# Minibinder design against a Bacillaceae diaminopimelate epimerase

The target is a sequence annotated as diaminopimelate epimerase from Bacillaceae, possibly a single domain of the protein. Its site brings together a strand near the N-terminus and the helix and short tail at the C-terminus.

Target sequence: MSEDYAFRFHIKDSYPIDKPETKEAVVFTKIKTKAGDILFEGDVRVHVTSIGIFPVVKDIASAVSNKSLRQLLTAEVKRYVRPHRNFL

Starting binder, 68 residues: SLKKEIFKFNGRKPSREDYKEFLKELIERLKKGELSEKDKKVAKGFHDSFLKNVDKELSEEFLKLVNQ

In silico complex, binder last:
């Protein structure tokens, strides 16, 4: 199931927002099928806090409509962002 | 910048060999004096988070150069 999609990410920008100890990372996101069709190409905002990594739900929902793919995208962008917490 | 290079590199799901090659590239830049002090700090953080278990000899050489 997850092998049917290819994800590419990169953090374009990050900045503090008006929430305690929270930075917003703007993550370029590209999702392709195994066949090479582009399902989404755009930005997904991710909130990085002391207690966790929280992709913005509205941005996930706008990127893809399929629930399973939304869950996968959420997991994949968190996995990508989490180790960069020291760079933000 | 090095930080942006790292963000893009990590976003492409690099293999162990890709990480090893990036570590070699960082070593060469350090030998040539091509990293600013800001970028040395970024490189050290990248190494600690992603590269330290890739190749012991390369990590030792990197740490020697970045800390001098």

Nothing here has been assayed: all structures and effects on binding are a model's predictions.

At the start, binder Phe7 in helix 1 rests against target Ile11, His84 and Phe87, and binder Asn10 hydrogen-bonds to His84. From helix 3, binder Phe46 and Phe50 meet target Phe87 and Pro83, respectively. Each mutant is made from the parent, the best design so far, and its mutations are kept only if it becomes the new parent.

1. After G11A/K13E, the binder is predicted to hold the target more loosely than the parent does. In the parent, Gly11 shares a backbone hydrogen bond with target Phe9, and Lys13 forms a salt bridge with target Glu76. The mutant cannot be placed reliably, but the charge reversal plausibly turns that attraction into repulsion.

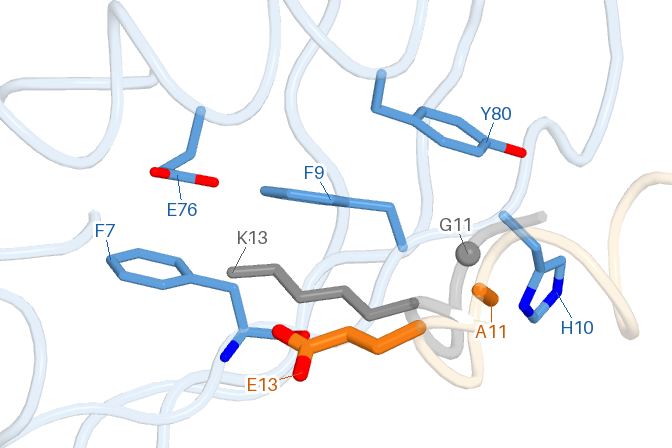
G11A/K13E overlaid on the parent's pose, with old side chains gray, new ones orange and target residues, including Phe9 and Glu76, blue. Throughout, dashed lines are the polar contacts of just the one model drawn; only those that persist from model to model count as bonds in the text.

2. Provided N10Q/D18E is present, the binder's hold is expected to tighten greatly, and this mutant becomes the parent. Gln10 keeps the hydrogen bond to target His84, while position 18 makes no lasting contact before or after. The pose shifts: binder Lys3 and Phe7 leave target Phe87, and Lys3 now hydrogen-bonds to target Ser14 and lies against Leu88. Binder Lys13 ends up beside target Arg8. Glutamine's longer reach may permit the shift, though neither mutation is tested alone.

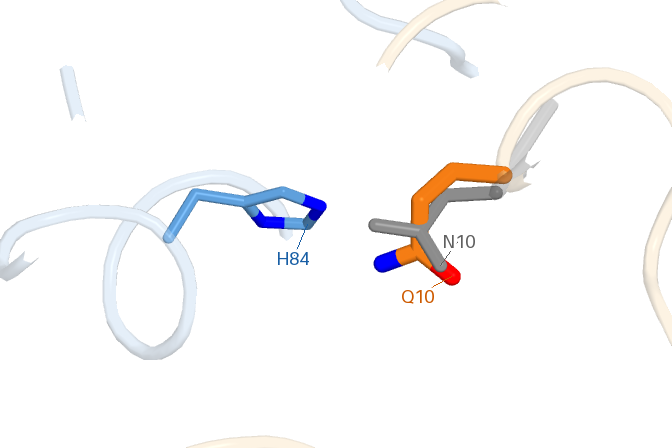
N10Q beside target His84, with the old binder overlaid on the new pose.

3. With K4R/F7W in place, the binder falls far short of the parent in predicted binding. The parent's Lys4 pairs with target Asp13, and its Phe7 fits against target Ile11 through Ser14 and Leu88. No dependable pose emerges. Since arginine keeps the charge, the bulkier tryptophan is the likelier cause.

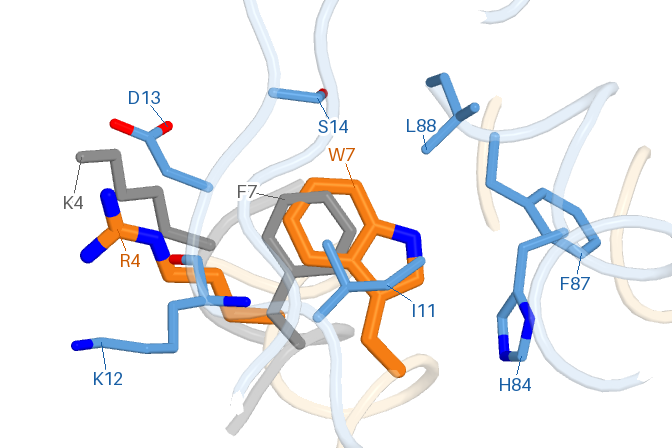
K4R/F7W near target Ile11, Asp13, Ser14 and Leu88.

4. With G11Q/S49E, the modelled binder appears to underperform the parent badly. The parent's Gly11 only grazes target His10, while its Ser49 sits against target Pro83 and hydrogen-bonds to that backbone. The new contacts are uncertain, but glutamate cannot donate a hydrogen bond as serine does, and either larger side chain could crowd the interface.

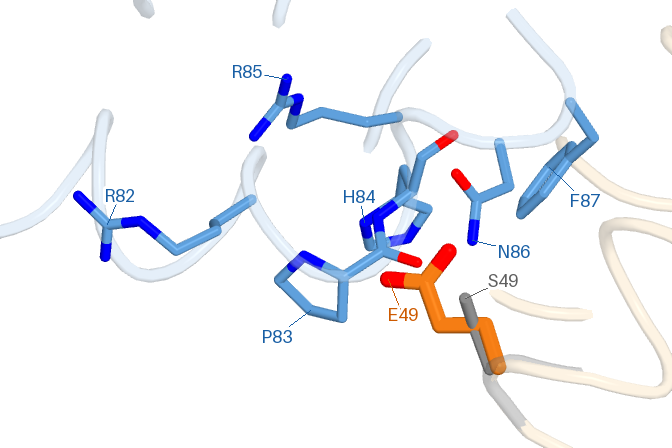
S49E overlaid on the parent's pose, beside target Arg82 through Phe87.

5. Once G11A/K13E is introduced into the current parent, the predicted interaction strengthens greatly, making this the new parent. Where glycine hardly reached target His10, Ala11 packs against it and adds a backbone hydrogen bond to target Arg8. Glu13 replaces a like-charge encounter with Arg8 by a salt bridge. The same pair fares worse in mutant 1, probably because position 13 faces an acidic residue before the pose shifts and a basic one afterwards.

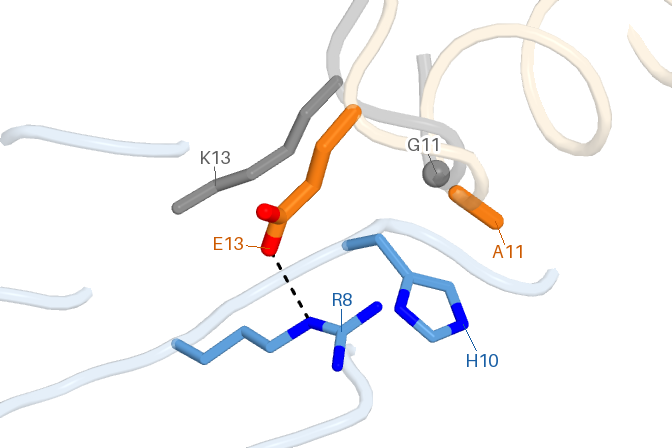
G11A/K13E with target Arg8 and His10.

6. After A11P/V42K, the computed grip is far looser than the parent's. The parent's Ala11 engages target Arg8 and His10, and its Val42 touches target Phe87. The mutant's placement is unresolved; proline may distort helix 1, and lysine would put a charge into a nonpolar contact.

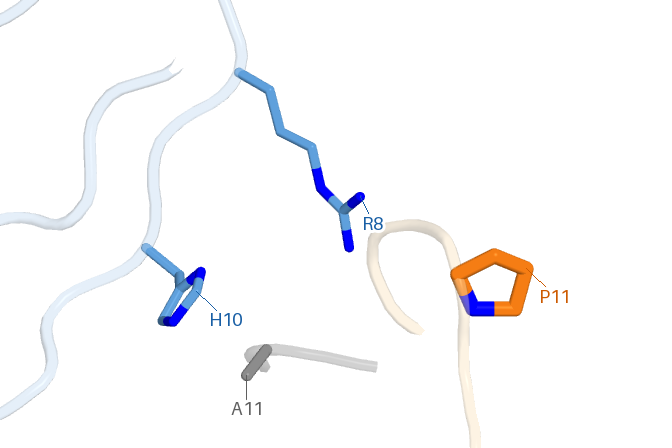
A11P overlaid on the parent's pose, near target Arg8 and His10.

7. When F7L/S49E is present, the hold is predicted to loosen sharply. Leu7 keeps target Ile11 and Asp13 and gains Phe87, but loses Ser14 and Leu88. Glu49 still touches target Pro83 without the hydrogen bond, and binder Glu13 stops packing against target Arg8. Leucine seems unable to span the surface the ring covers, though the lost bond may matter as much.

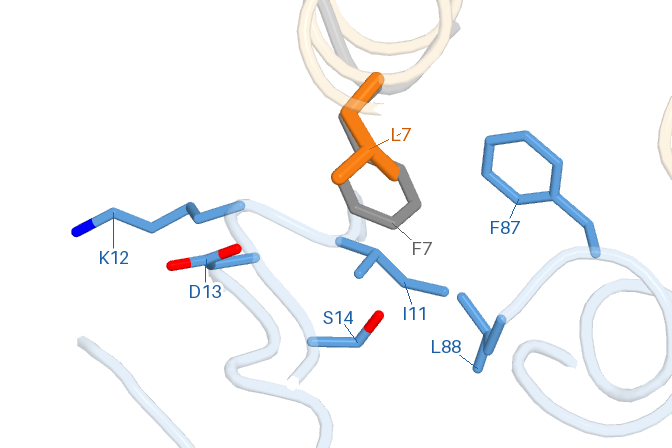
F7L among target Ile11, Asp13, Ser14, Phe87 and Leu88.

8. With I6L/S49A in place, the binder is predicted to trail the parent by a wide margin. The parent's Ile6 contacts target Phe87, and alanine removes the Ser49 hydroxyl beside the target's Pro83 backbone. Even these modest changes leave no trustworthy pose, suggesting that the branching at 6, the hydroxyl at 49, or both are important.

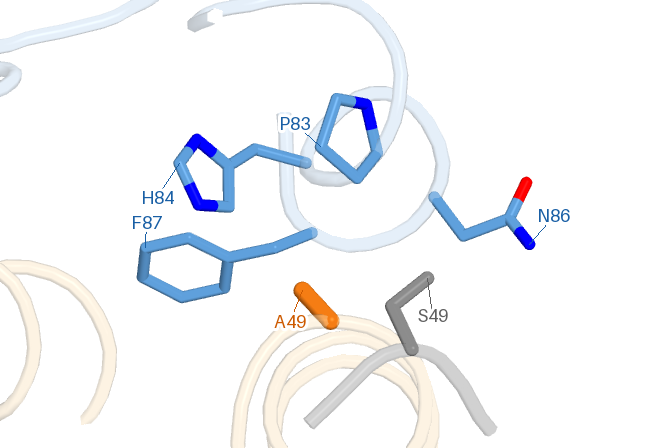
S49A beside target Pro83, His84, Asn86 and Phe87.

9. With F7D/F46L, the binder appears much weaker than the parent in the model. Two rings disappear: Phe7 from the target's strand and Leu88, and Phe46 from target Phe87. The resulting geometry is unclear, but aspartate would be costly to bury and could repel target Asp13.

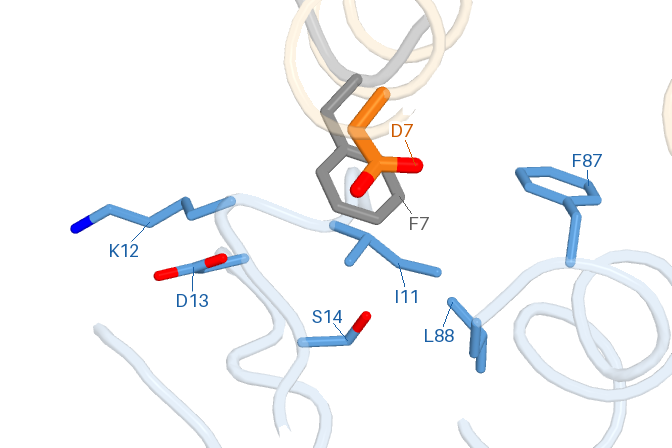
F7D overlaid on the parent's pose, near target Ile11, Asp13, Ser14 and Leu88.

10. Once F46H/F50W is introduced, the computed interaction weakens greatly. Both original rings contact target Phe87, and binder Phe50 also covers target Pro83 and His84. The mutant does not dock convincingly, perhaps because histidine is too polar or tryptophan too large for this cluster.

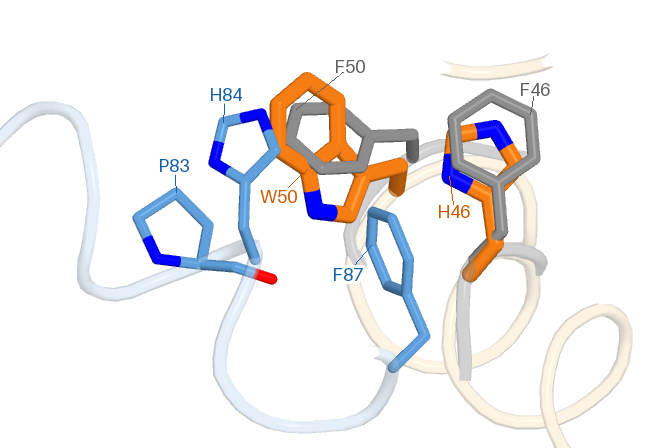
F46H/F50W overlaid on the parent's pose, with target Pro83, His84 and Phe87.

11. After I6W/F46A, the binder is expected to hold on far more loosely than the parent. Ile6 and Phe46 meet target Phe87 from different helices. Enlarging one and shrinking the other yields no clear binding mode, so added bulk apparently cannot make up for the missing ring.

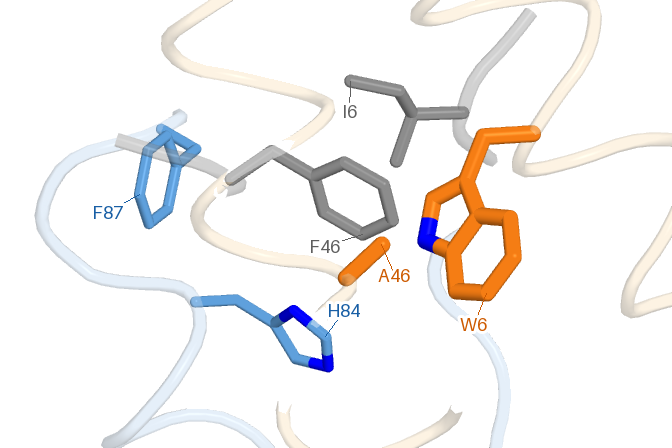
I6W/F46A near target His84 and Phe87.

12. Provided A11S/E13P is present, the predicted hold slackens greatly. Proline removes the charge that pairs Glu13 with target Arg8, and serine adds polarity where Ala11 meets target His10. The mutant's position is in doubt, but either change could unsettle this end of the interface.

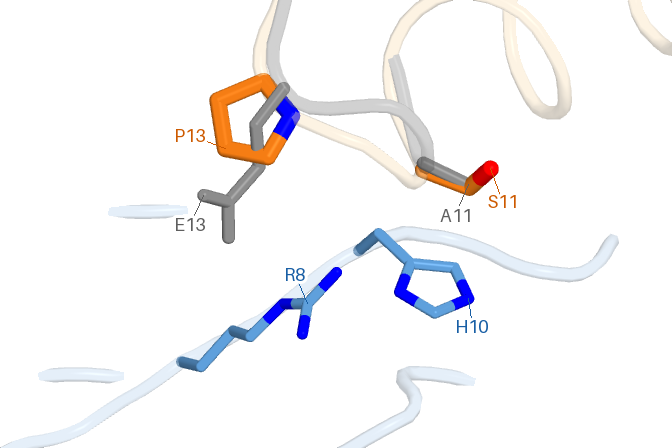
A11S/E13P overlaid on the parent's pose, beside target Arg8 and His10.

13. With K3D/G45K in place, computed binding falls far below the parent's. The parent's Lys3 reaches target Ser14 and Leu88, while its Gly45 skims target Asn86 and Phe87. No firm pose is found; aspartate cannot donate lysine's hydrogen bonds, and a long side chain at 45 may not fit.

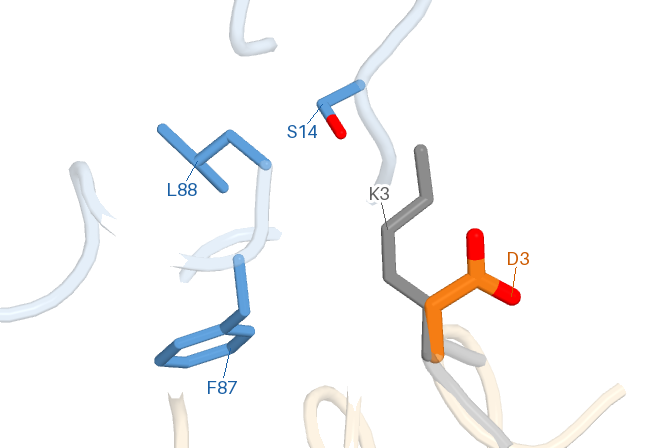
K3D overlaid on the parent's pose, near target Ser14, Phe87 and Leu88.

14. With I6T/G45R, the modelled binder appears to lag far behind the parent. Threonine offers target Phe87 less nonpolar surface than Ile6 does, and arginine fills the spot where Gly45 brushes the target's tail. Crowding would fit this and mutant 13, though neither has reliable contacts to confirm it.

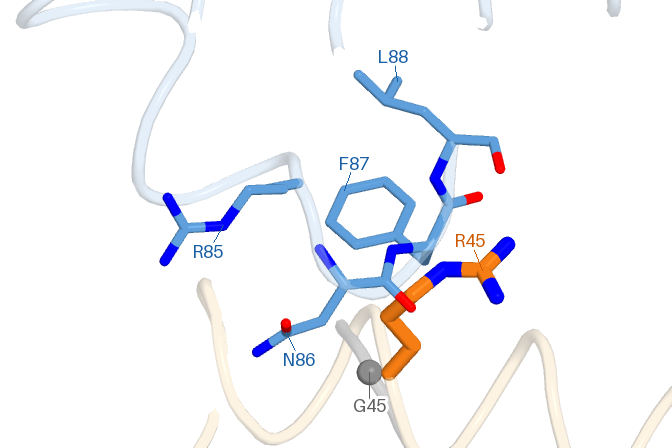
G45R overlaid on the parent's pose, beside target Arg85 through Leu88.

15. Once Q10L/E13K is introduced, the interaction is predicted to weaken sharply. Leu10 trades the hydrogen bond to target His84 for contact with Phe87, and Lys13 replaces the salt bridge to target Arg8 with a like-charge pairing. Binder Phe7 also gains Phe87, while binder Ser49 loses its packing against target Pro83. The added nonpolar contact apparently cannot repay the lost polar interactions.

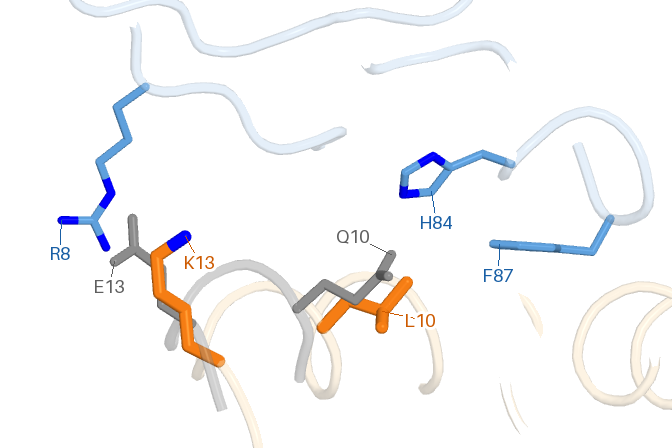
Q10L/E13K with target Arg8, His84 and Phe87.

16. After S49M/F50M, the modelled grip is much looser than the parent's. Both original residues lie against target Pro83, with Phe50 extending to target His84 and Phe87. The new arrangement is undetermined, but flexible methionines probably replace the hydroxyl and the flat ring poorly.

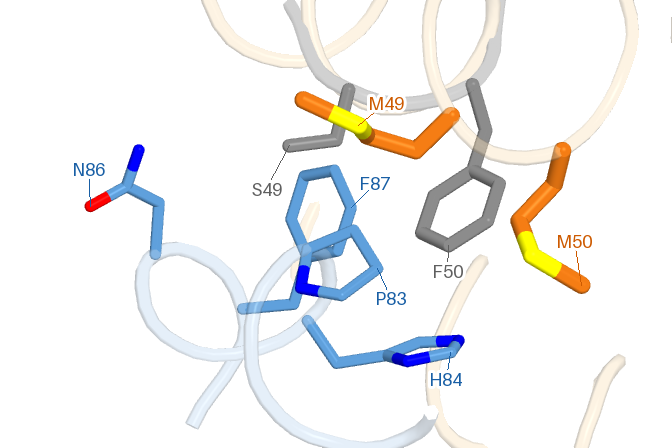
S49M/F50M near target Pro83, His84, Asn86 and Phe87.

17. When F7M/S49P is present, the hold is expected to loosen greatly. The binder gives up the ring spanning the target's strand and Leu88, along with the serine bonded to target Pro83. It finds no credible pose, and proline may also disrupt helix 3.

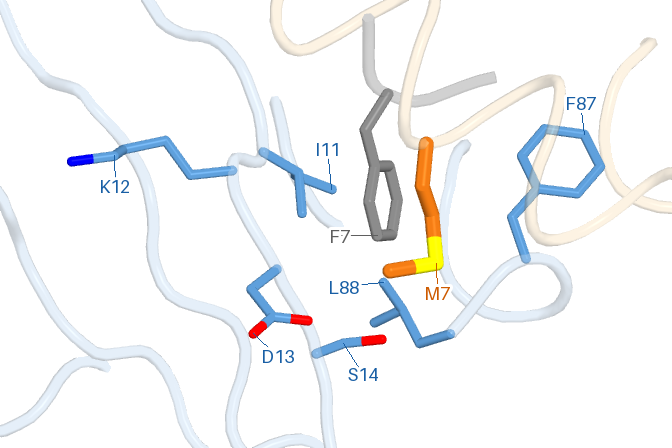
F7M among target Ile11, Asp13, Ser14 and Leu88.

18. With A11R/F50W in place, the binder is predicted to underperform the parent severely. Arginine brings positive charge to where Ala11 meets target Arg8 and His10, and tryptophan enlarges the ring facing target Pro83, His84 and Phe87. Repulsion and crowding are both plausible, although the pose is too uncertain to show either.

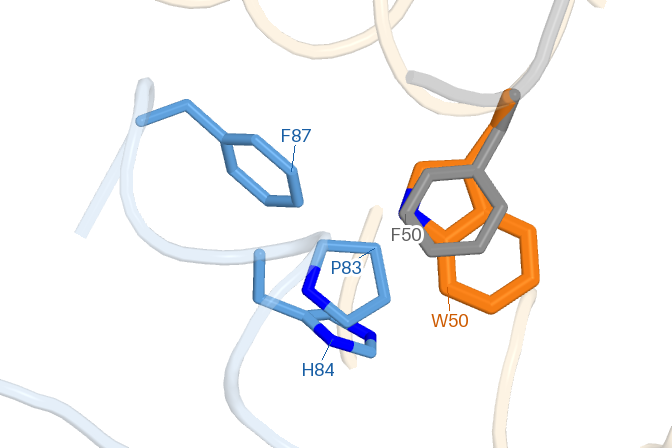
F50W overlaid on the parent's pose, with target Pro83, His84 and Phe87.

19. With F7W/S49F, the binder appears in the model to bind far less well than the parent. Both mutations add bulk, one against the target's strand and Leu88, the other where Ser49 bonds to target Pro83. No settled placement results, suggesting that at least one spot lacks room.

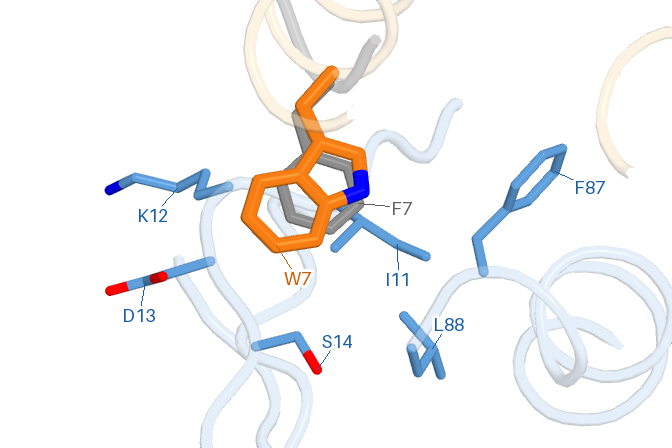
F7W near target Ile11, Asp13, Ser14 and Leu88.

The best design overall is mutant 5, which carries N10Q/G11A/K13E/D18E. It has a confidently modelled interface and is predicted to bind far better than the starting binder.

Final sequence: SLKKEIFKFQAREPSREEYKEFLKELIERLKKGELSEKDKKVAKGFHDSFLKNVDKELSEEFLKLVNQ

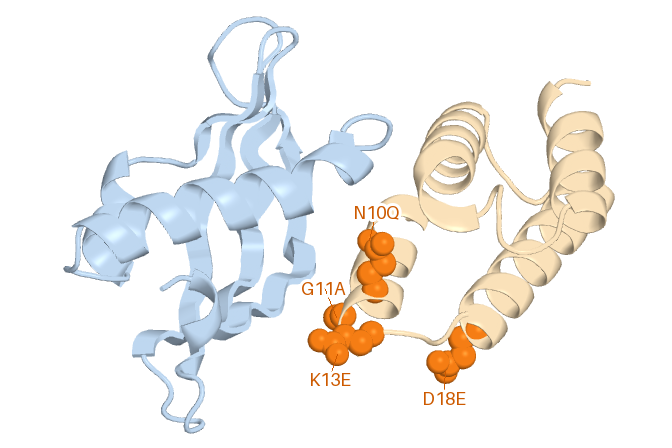
The final complex, with the target pale blue, the binder pale orange and side chains that differ from the start as orange spheres.

The predictions favor a closely fitted nonpolar core around the target's C-terminal end. Binder Ile6, Val42, Phe46 and Phe50 surround target Phe87, with Phe50 also covering Pro83 and His84, while binder Phe7 bridges the target's strand and Leu88. Around that core, they favor specific polar partners: lysine at 3 for target Ser14, glutamine at 10 for target His84, glutamate at 13 for target Arg8, and serine at 49 for the target's Pro83 backbone. Small residues suit binder positions 11 and 45, here alanine and glycine.

They disfavor replacing the interface phenylalanines with larger, smaller or polar residues, losing the serine at 49, placing long side chains at 11 or 45, and putting proline at contact positions. Because every mutation comes paired with another, these single-position preferences are inferences. They also depend on the pose: an acidic residue at binder position 13 is favored only once it faces target Arg8.